The starting design is an antibody Fv that sits with both chains against a DUF427 domain-containing protein from Arthrobacter.

Target: MPKAVWNNQVIAESATTVLVEGNHYFPKDSVKEEFFRPSPTQTTCPWKGQAHYVTLEADGKQSVDAGWFYPQPKDAAQNIKDHYAFWRDVVVTD

Starting design: VH: QVQLVQSGAEVKKPGASVKVSCKASGYTFTNTAIHWVRQAPGQGLEWMGNIIPAFGYTNYAEKFKNRVTMTRDTSISTAYMELSRLRSDDTAVYYCAREGTNVRFKYWGQGTLVTVSS VL: DIVMTQSPLSLPVTPGEPASISCRSSQNLPEMPDKNVLEWYLQKPGQSPQLLIYKISNRASGVPDRFSGSGSGTDFTLKISRVEAEDVGVYYCFQGVGLPATFGQGTKVEIK

Structure prediction before any mutation:
Amino acid sequence: MPKAVWNNQVIAESATTVLVEGNHYFPKDSVKEEFFRPSPTQTTCPWKGQAHYVTLEADGKQSVDAGWFYPQPKDAAQNIKDHYAFWRDVVVTD
Amino acid sequence: QVQLVQSGAEVKKPGASVKVSCKASGYTFTNTAIHWVRQAPGQGLEWMGNIIPAFGYTNYAEKFKNRVTMTRDTSISTAYMELSRLRSDDTAVYYCAREGTNVRFKYWGQGTLVTVSS
Amino acid sequence: DIVMTQSPLSLPVTPGEPASISCRSSQNLPEMPDKNVLEWYLQKPGQSPQLLIYKISNRASGVPDRFSGSGSGTDFTLKISRVEAEDVGVYYCFQGVGLPATFGQGTKVEIK
């Protein structure tokens, strides 16, 4: 079962992730949003649309822009709407 | 266990079309893209494009976009690659491949040899 | 298109000796969350390609620790600390940053 671990805690776990370009996109209802903090960072993918980022924070630790999502994905990426993906010090396994 | 099983070898004449199938098992077919990569004899690997099975959307390399059509049938978990107006330099092994965690091409089909000759 | 250039294209080795394969991209490959920056694949004779290294330096499951990857920007390297007979085949680097995704030309490793 795909899961994301950060700060020795499972922050997302789902059997129904969508795998895009090697990244597991976790359904919003499977992530622990209490770890999320807003980020002004945005990037653009030509076919997925504009990515927005979240910073992870817990126990005085922070991982800047360690999660991302597409709030308004383009047509080819509608299957990842309302999903989150993770990188950096977040360990994602299946 | 993820498996990708491709259709058998084909021999075609120039100007014809070929349709290669890739049957997937061991995972939810609609959850990730299927890529197509070809390899001409004695040559390297060449990415042709992909299909996103949930919606049937495709991304094609510019070189192929006017001759390639990638489709899928979600009811039998099968992806297809059709190449039209074949030329002798389209002779190659055609691979389907599926993404894995952190990886573009973790699972590969066995390859399908397409020979284009008169 | 991003061109990936491998060197050498042919690499005859004696078993037990080290091997090193260079891969250079025509454009900077910055670290991006949603893209496969650089991967290495091995195609053994008569087989489909298989993953060796992902995200520049991470070994895929089951890949021996004699394989290592490094690099950044435009310059990347695959090293084999001690070549074994089973390591023969063609090695490809791959970038997933640009569209289209592209492979290097391949480096044929063979026993001399």

Numbering runs sequentially along each chain, and residues without a heavy-chain or light-chain label belong to the target. The heavy chain follows the strand at Leu19, meets the loop at Glu21 and Gly22, and reaches Trp47 and Ala76. The light chain lies against Lys48 and the aromatic residues Tyr53, Trp68 and Trp87. All the structures and binding changes here come from computation, not observation.

We begin with heavy-chain E99Q and V103G and light-chain K35Q. The glutamate hydrogen-bonds to the backbone of Glu21 and Gly22, the valine grazes Gly22, and the lysine forms a salt bridge with Glu21. Computed binding goes down sharply. No reliable pose emerges, so we can only suspect that the neutral amides hold this loop poorly.

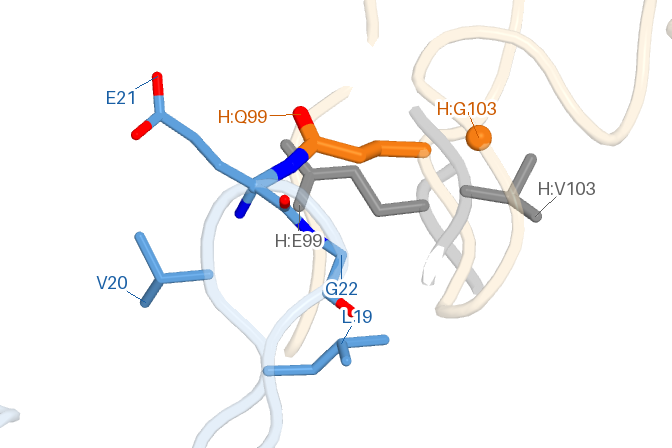
Heavy-chain E99Q and V103G near Glu21 and Gly22, with old side chains gray, new ones orange and target residues blue. Only one of the repeated predictions is pictured each time, with dashes for its possible hydrogen bonds; a bond that most other predictions lack is treated as absent in the text.

Next come heavy-chain T32V, E99D and R104S. The threonine bonds to the Leu19 backbone, the glutamate to the backbone of Glu21 and Gly22, and the arginine pairs with Glu21. This variant is predicted to diminish binding. Valine has no hydroxyl to bond with, the shorter aspartate misses Gly22, and serine loses the salt bridge; each could contribute.

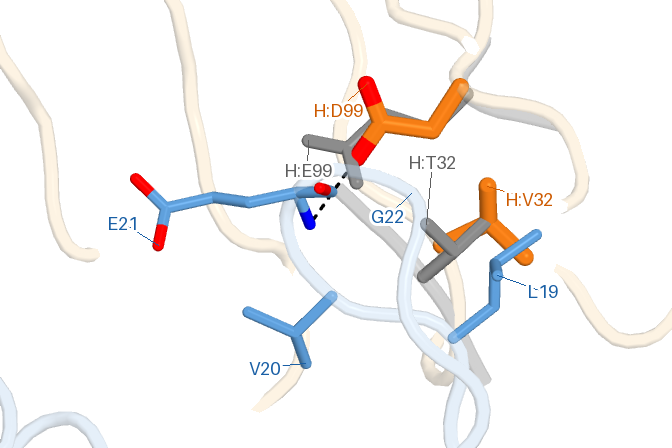
Heavy-chain E99D and T32V beside Leu19, Glu21 and Gly22.

Now take heavy-chain F55M and Y57D with light-chain D34Y. The phenylalanine rests on Gln78 and Asn79, the tyrosine on Asp75 and Ala76, and the aspartate engages Lys48, Trp68 and Tyr70. Computed binding goes far down. There is no trustworthy pose to inspect, though removing Lys48's charged partner is one plausible cause.

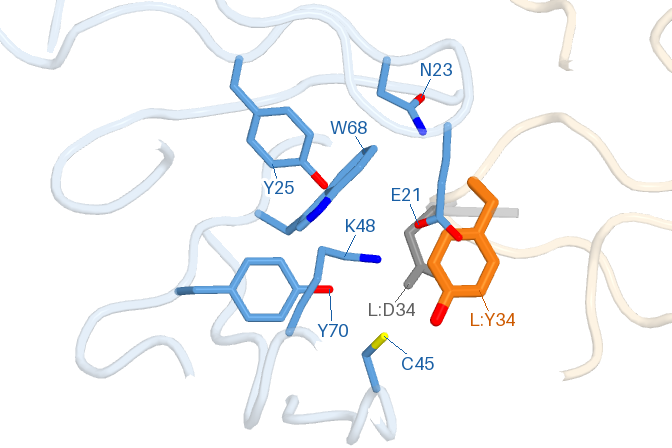
Light-chain D34Y near Lys48, Trp68 and Tyr70.

Another variant combines heavy-chain N31R and I52Q with light-chain K35R. The asparagine bonds to the backbone of Thr17 and Leu19, the isoleucine touches Trp47, and the lysine pairs with Glu21. Computed binding goes up, making this the best design so far. The heavy-chain arginine adds a bond to Thr17's side chain, while the glutamine makes only faint contact. The light-chain arginine leaves Glu21 for Cys45 and the Thr44 backbone, and its neighbors gain bonds to Glu21, Asn23 and Lys48. A better-seated loop may explain the gain.

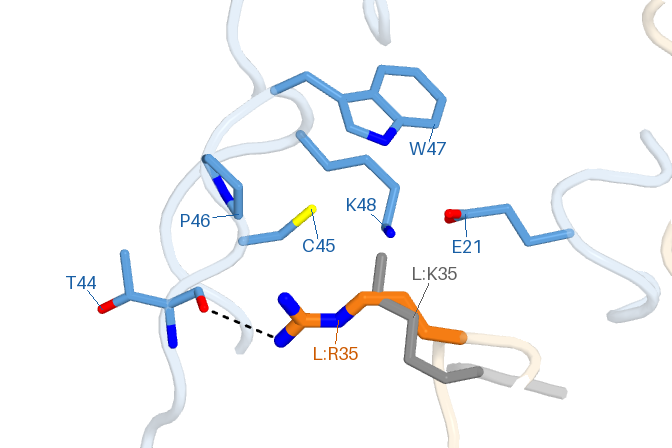
Light-chain K35R among Glu21, Thr44, Cys45 and Lys48.

Onto that design go heavy-chain F55L and light-chain P33D and R35Y. The phenylalanine touches Asn79, the proline nestles against Tyr53, Trp68 and Trp87, and the arginine holds Thr44 and Cys45. The mutations are predicted to diminish binding greatly. Leucine still reaches Asn79, but aspartate only skims Trp87 and tyrosine moves to Phe86 and Trp87. The aromatic patch probably offers little to a small charged group.

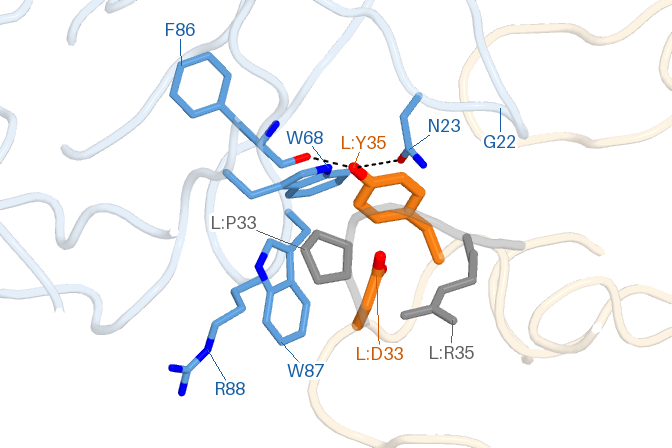
Light-chain R35Y and P33D near Trp68, Phe86 and Trp87, with the old binder laid onto the new pose.

Consider heavy-chain F55N and Y57L with light-chain P33R, replacing residues that touch Asn79, the Asp75–Ala76 pair and the aromatic patch, respectively. Computed binding goes down steeply. Asparagine makes little contact, and leucine keeps the tyrosine's partners. Arginine bonds to Tyr53 and Tyr70 but brings positive charge near Lys48, and light-chain Asp34 loses packing on Lys48 and Trp68, which may be the cost.

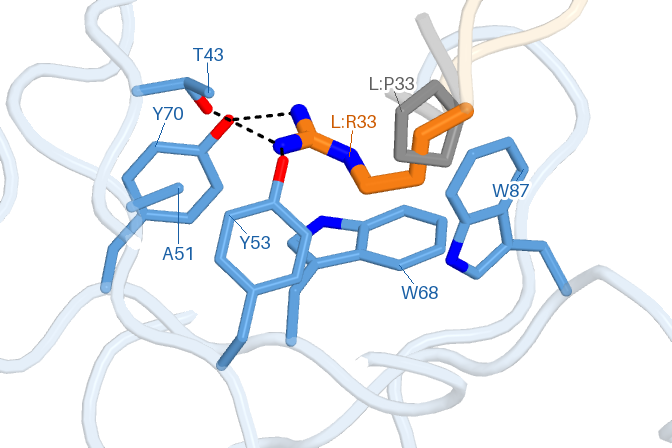
Light-chain P33R among Tyr53, Trp68, Tyr70 and Trp87.

Heavy-chain F55Y comes with light-chain P33K and D34E. The phenylalanine meets Asn79, the proline covers the aromatic patch, and the aspartate pairs with Lys48. Here computed binding goes down. All the new residues keep those partners, yet light-chain Arg35 lets go of Thr44 and Cys45. The longer light-chain side chains may displace their loop.

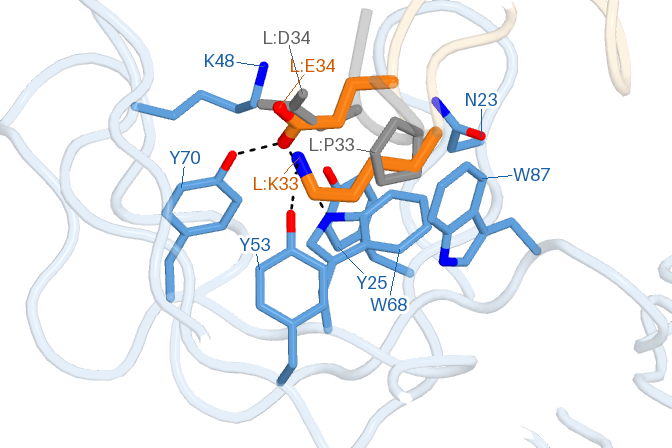
Light-chain D34E and P33K beside Lys48, Tyr53 and Trp68.

Heavy-chain E99S and R104K change the residues holding the Glu21–Gly22 backbone and Glu21's charge. The pair is predicted to diminish binding severely. Lysine preserves the salt bridge, while serine hardly reaches the loop. That points toward the lost backbone bonds, without isolating them.

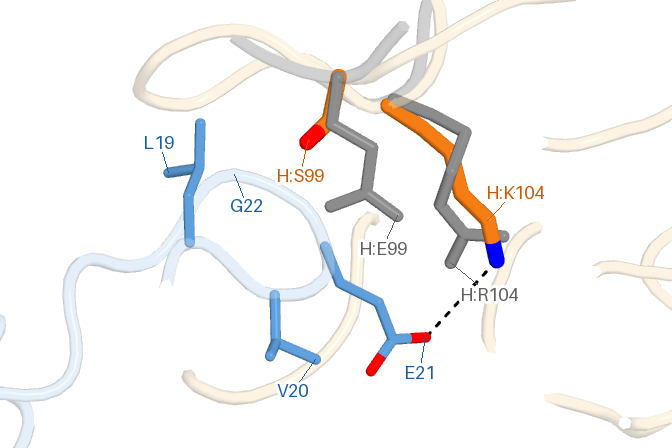
Heavy-chain E99S and R104K near Glu21 and Gly22.

With heavy-chain R31F and N102G, we replace an arginine bonded to Thr17 and Leu19 and an asparagine bonded to Gly22. Computed binding stays about level, and the mutations are not kept. Both backbone-to-backbone bonds survive, as they need no particular side chain. Phenylalanine's packing along Thr17, Val18, Leu19 and His24 may offset the lost Thr17 bonds.

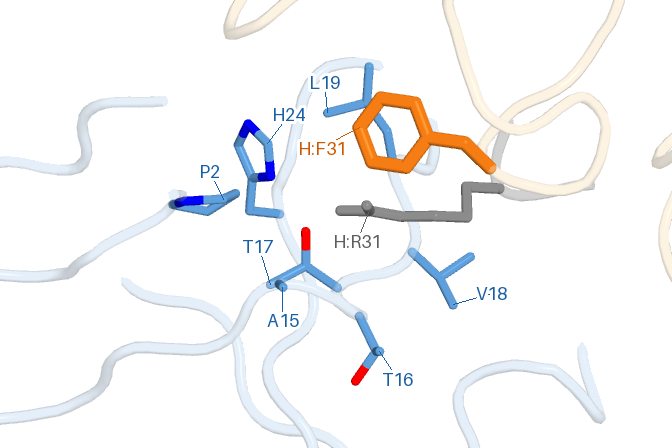
Heavy-chain R31F beside Thr17, Val18, Leu19 and His24.

Next are heavy-chain R31K and R98K and light-chain R35H. These arginines respectively bond to Thr17 and Leu19, brush Leu19, and hold Thr44 and Cys45. Computed binding goes down a long way. Heavy-chain Lys31 trades Thr17 for the Ala15 backbone, heavy-chain Lys98 has no lasting contact, and histidine leaves Thr44 and Cys45. Light-chain Asp34 also loses its backbone bond to Lys48, suggesting a loosened loop.

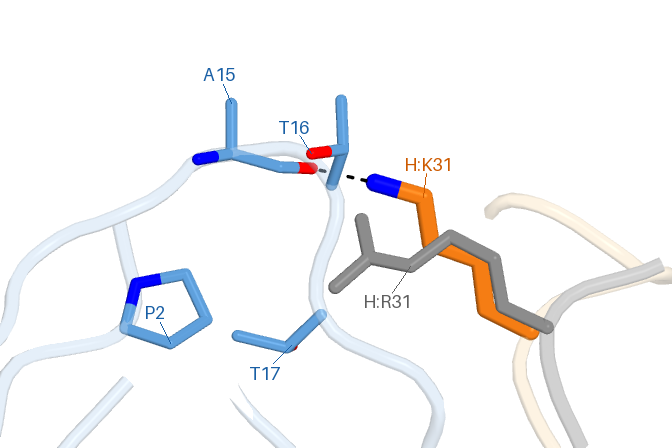
Heavy-chain R31K near Ala15, Thr16 and Thr17.

Heavy-chain R31L and F55N replace the arginine at Thr17 and Leu19 and the phenylalanine on Asn79. This variant is predicted to boost binding and becomes the best design so far. Leucine keeps the backbone bond and packs against Leu19, a natural nonpolar match. Asparagine touches little, but heavy-chain Gln52 now bonds to the Ala76 backbone, perhaps given room by the ring's removal. So F55N, seen earlier in a losing combination, can be accommodated.

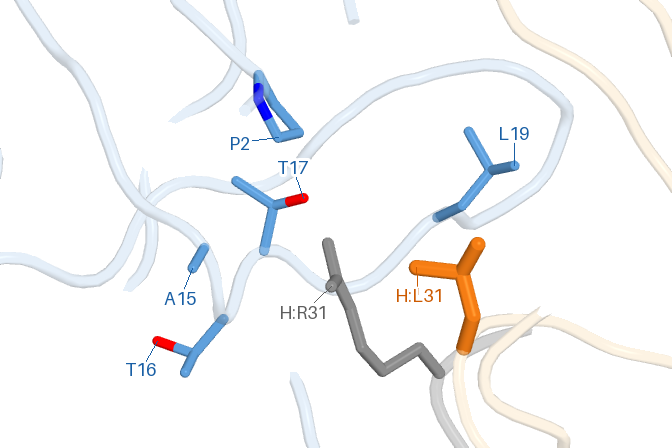
Heavy-chain R31L beside Thr17 and Leu19.

From there we try heavy-chain L31H with light-chain P33Y and R35D. The leucine lies on Leu19, the proline on the aromatic patch, and the arginine on Thr44 and Cys45. Computed binding goes down markedly. Histidine retains only the backbone bond, tyrosine leaves the patch, and aspartate finds no stable partner. Lost packing in both chains is a likely reason.

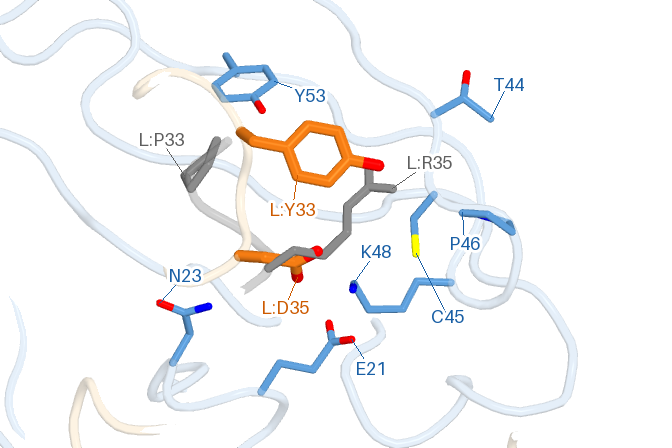
Light-chain P33Y and R35D near Thr44, Cys45, Pro46 and Tyr53.

Now come light-chain M32Y, P100T and A101L. The methionine touches Thr43; the others have no persistent target contact. Up goes computed binding, and this becomes the best design so far. None of the new side chains holds the target steadily. Elsewhere, heavy-chain Gln52 gains packing on Trp47 and heavy-chain Asn55 bonds to the Ala76 backbone, while other bonds are lost. The effect may be indirect; the contacts do not settle it.

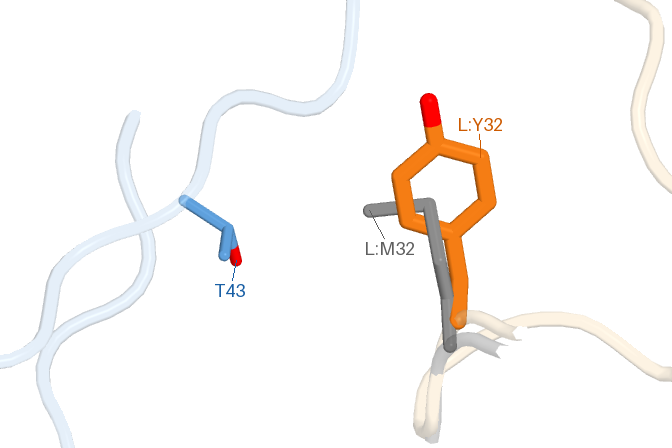
Light-chain M32Y near Thr43.

Heavy-chain Y57H and T101S alter a tyrosine on Ala76 and a threonine that bonds to and packs against His24. They are predicted to diminish binding. Histidine still meets Ala76, but serine only brushes His24. Threonine's methyl group may help hold its hydroxyl in place.

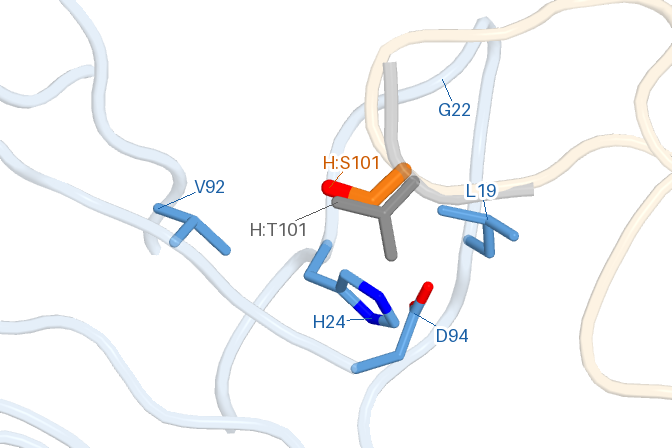
Heavy-chain T101S near Leu19, His24 and Asp94.

Heavy-chain T101H and light-chain P33V change that same His24 partner and the proline on the aromatic patch. Computed binding goes down. Valine keeps the aromatic contacts, and histidine packs against His24 and Val92 without the hydrogen bond. That missing bond, with lost heavy-chain packing on Leu19 and Trp47, could account for it.

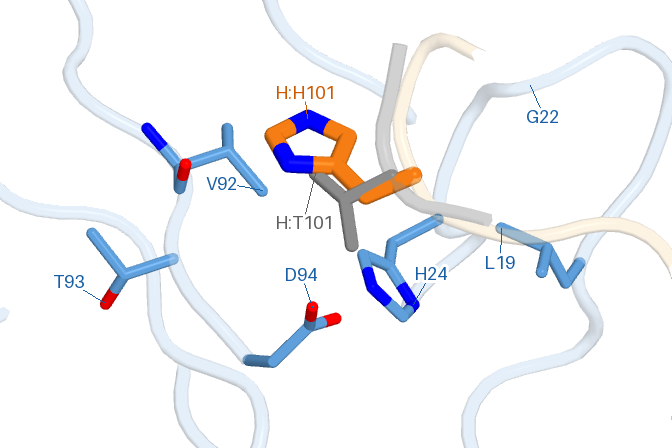
Heavy-chain T101H beside His24 and Val92.

Take heavy-chain L31M and G100N with light-chain P33R. The leucine lies along Val18 and Leu19, the glycine skims Leu19 and Gly22, and the proline covers the aromatic patch. The combination is predicted to diminish binding. Methionine keeps Leu19, asparagine bonds to Asp94, and arginine bonds to Thr43 and Tyr53. However, heavy-chain Arg104 loses its Glu21 salt bridge and light-chain Asp34 its Lys48 packing, possibly outweighing those additions.

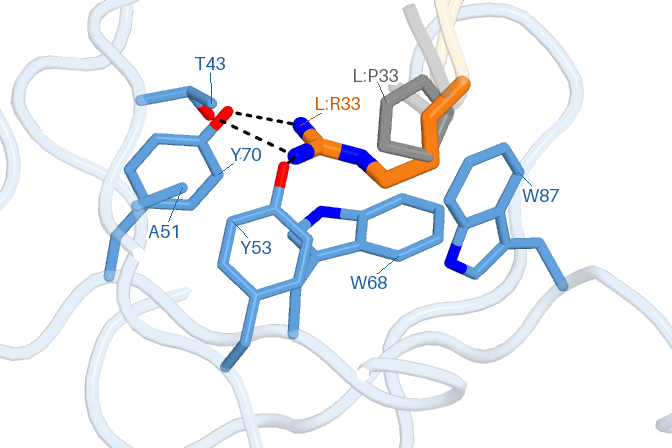
Light-chain P33R among Thr43, Tyr53, Trp68 and Trp87.

Heavy-chain G100R and light-chain R35M replace the glycine near Leu19 and Gly22 and the arginine on Cys45. Computed binding goes down heavily. The new arginine forms a salt bridge with Asp94, but methionine has no steady contact, and bonds to Leu19 and Asn23 disappear elsewhere. Bulk in the glycine's place may disturb the fit.

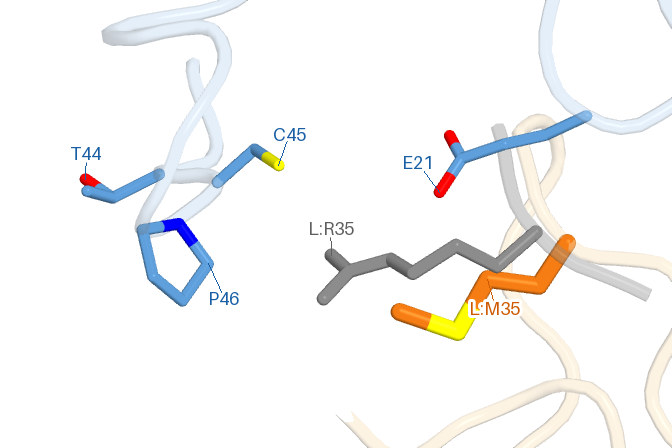
Light-chain R35M near Thr44, Cys45 and Pro46.

Heavy-chain Y57Q and T101R join light-chain L99Y, at positions touching Ala76, His24 and Trp47, respectively. This variant is predicted to diminish binding substantially. Glutamine keeps Ala76 and tyrosine spans Pro46 and Trp47, but arginine abandons His24 for Val92. Heavy-chain bonds to the Leu19 and Ala76 backbones also vanish, suggesting that the chain has shifted.

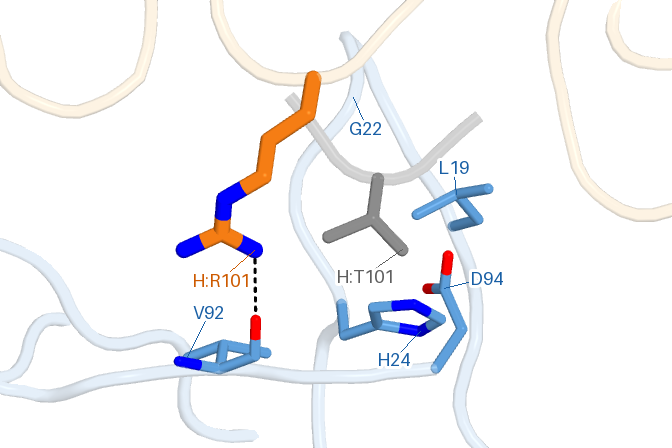
Heavy-chain T101R near His24 and Val92.

The best design overall carries heavy-chain N31L, I52Q and F55N and light-chain M32Y, K35R, P100T and A101L. Its computed binding is far above the start's, with a confidently modelled interface.

Final design: VH: QVQLVQSGAEVKKPGASVKVSCKASGYTFTLTAIHWVRQAPGQGLEWMGNIQPANGYTNYAEKFKNRVTMTRDTSISTAYMELSRLRSDDTAVYYCAREGTNVRFKYWGQGTLVTVSS VL: DIVMTQSPLSLPVTPGEPASISCRSSQNLPEYPDRNVLEWYLQKPGQSPQLLIYKISNRASGVPDRFSGSGSGTDFTLKISRVEAEDVGVYYCFQGVGLTLTFGQGTKVEIK

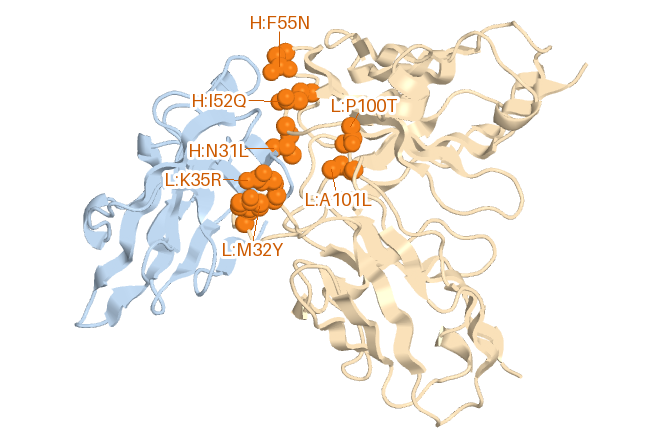
The final complex, with the target pale blue, the binder pale orange and side chains differing from the start as orange spheres.

So what does this target want? Since the mutations came in groups, individual preferences remain inferences. On the heavy chain, the predictions favor backbone pairing with Leu19 at position 31, where leucine adds nonpolar packing, and a hydroxyl from Thr32. They favor heavy-chain Glu99 on the Glu21–Gly22 backbone, Thr101 on His24, the backbone of position 102 on Gly22, and Arg104 against Glu21's charge. Around Ala76, they favor amides at heavy-chain 52 and 55, with tyrosine at 57.

On the light chain, they favor compact, nonpolar Pro33 on the aromatic patch, acidic Asp34 at Lys48 and Tyr70, long, basic Arg35 at Cys45, and Leu99 on Trp47. The predictions argue against charge or bulk at light-chain 33, replacing light-chain Arg35, shortening heavy-chain Glu99, and enlarging heavy-chain Gly100 or Thr101. Above all, they favor preserving the bonds to the target's backbone, whose loss new side-chain contacts repeatedly fail to offset.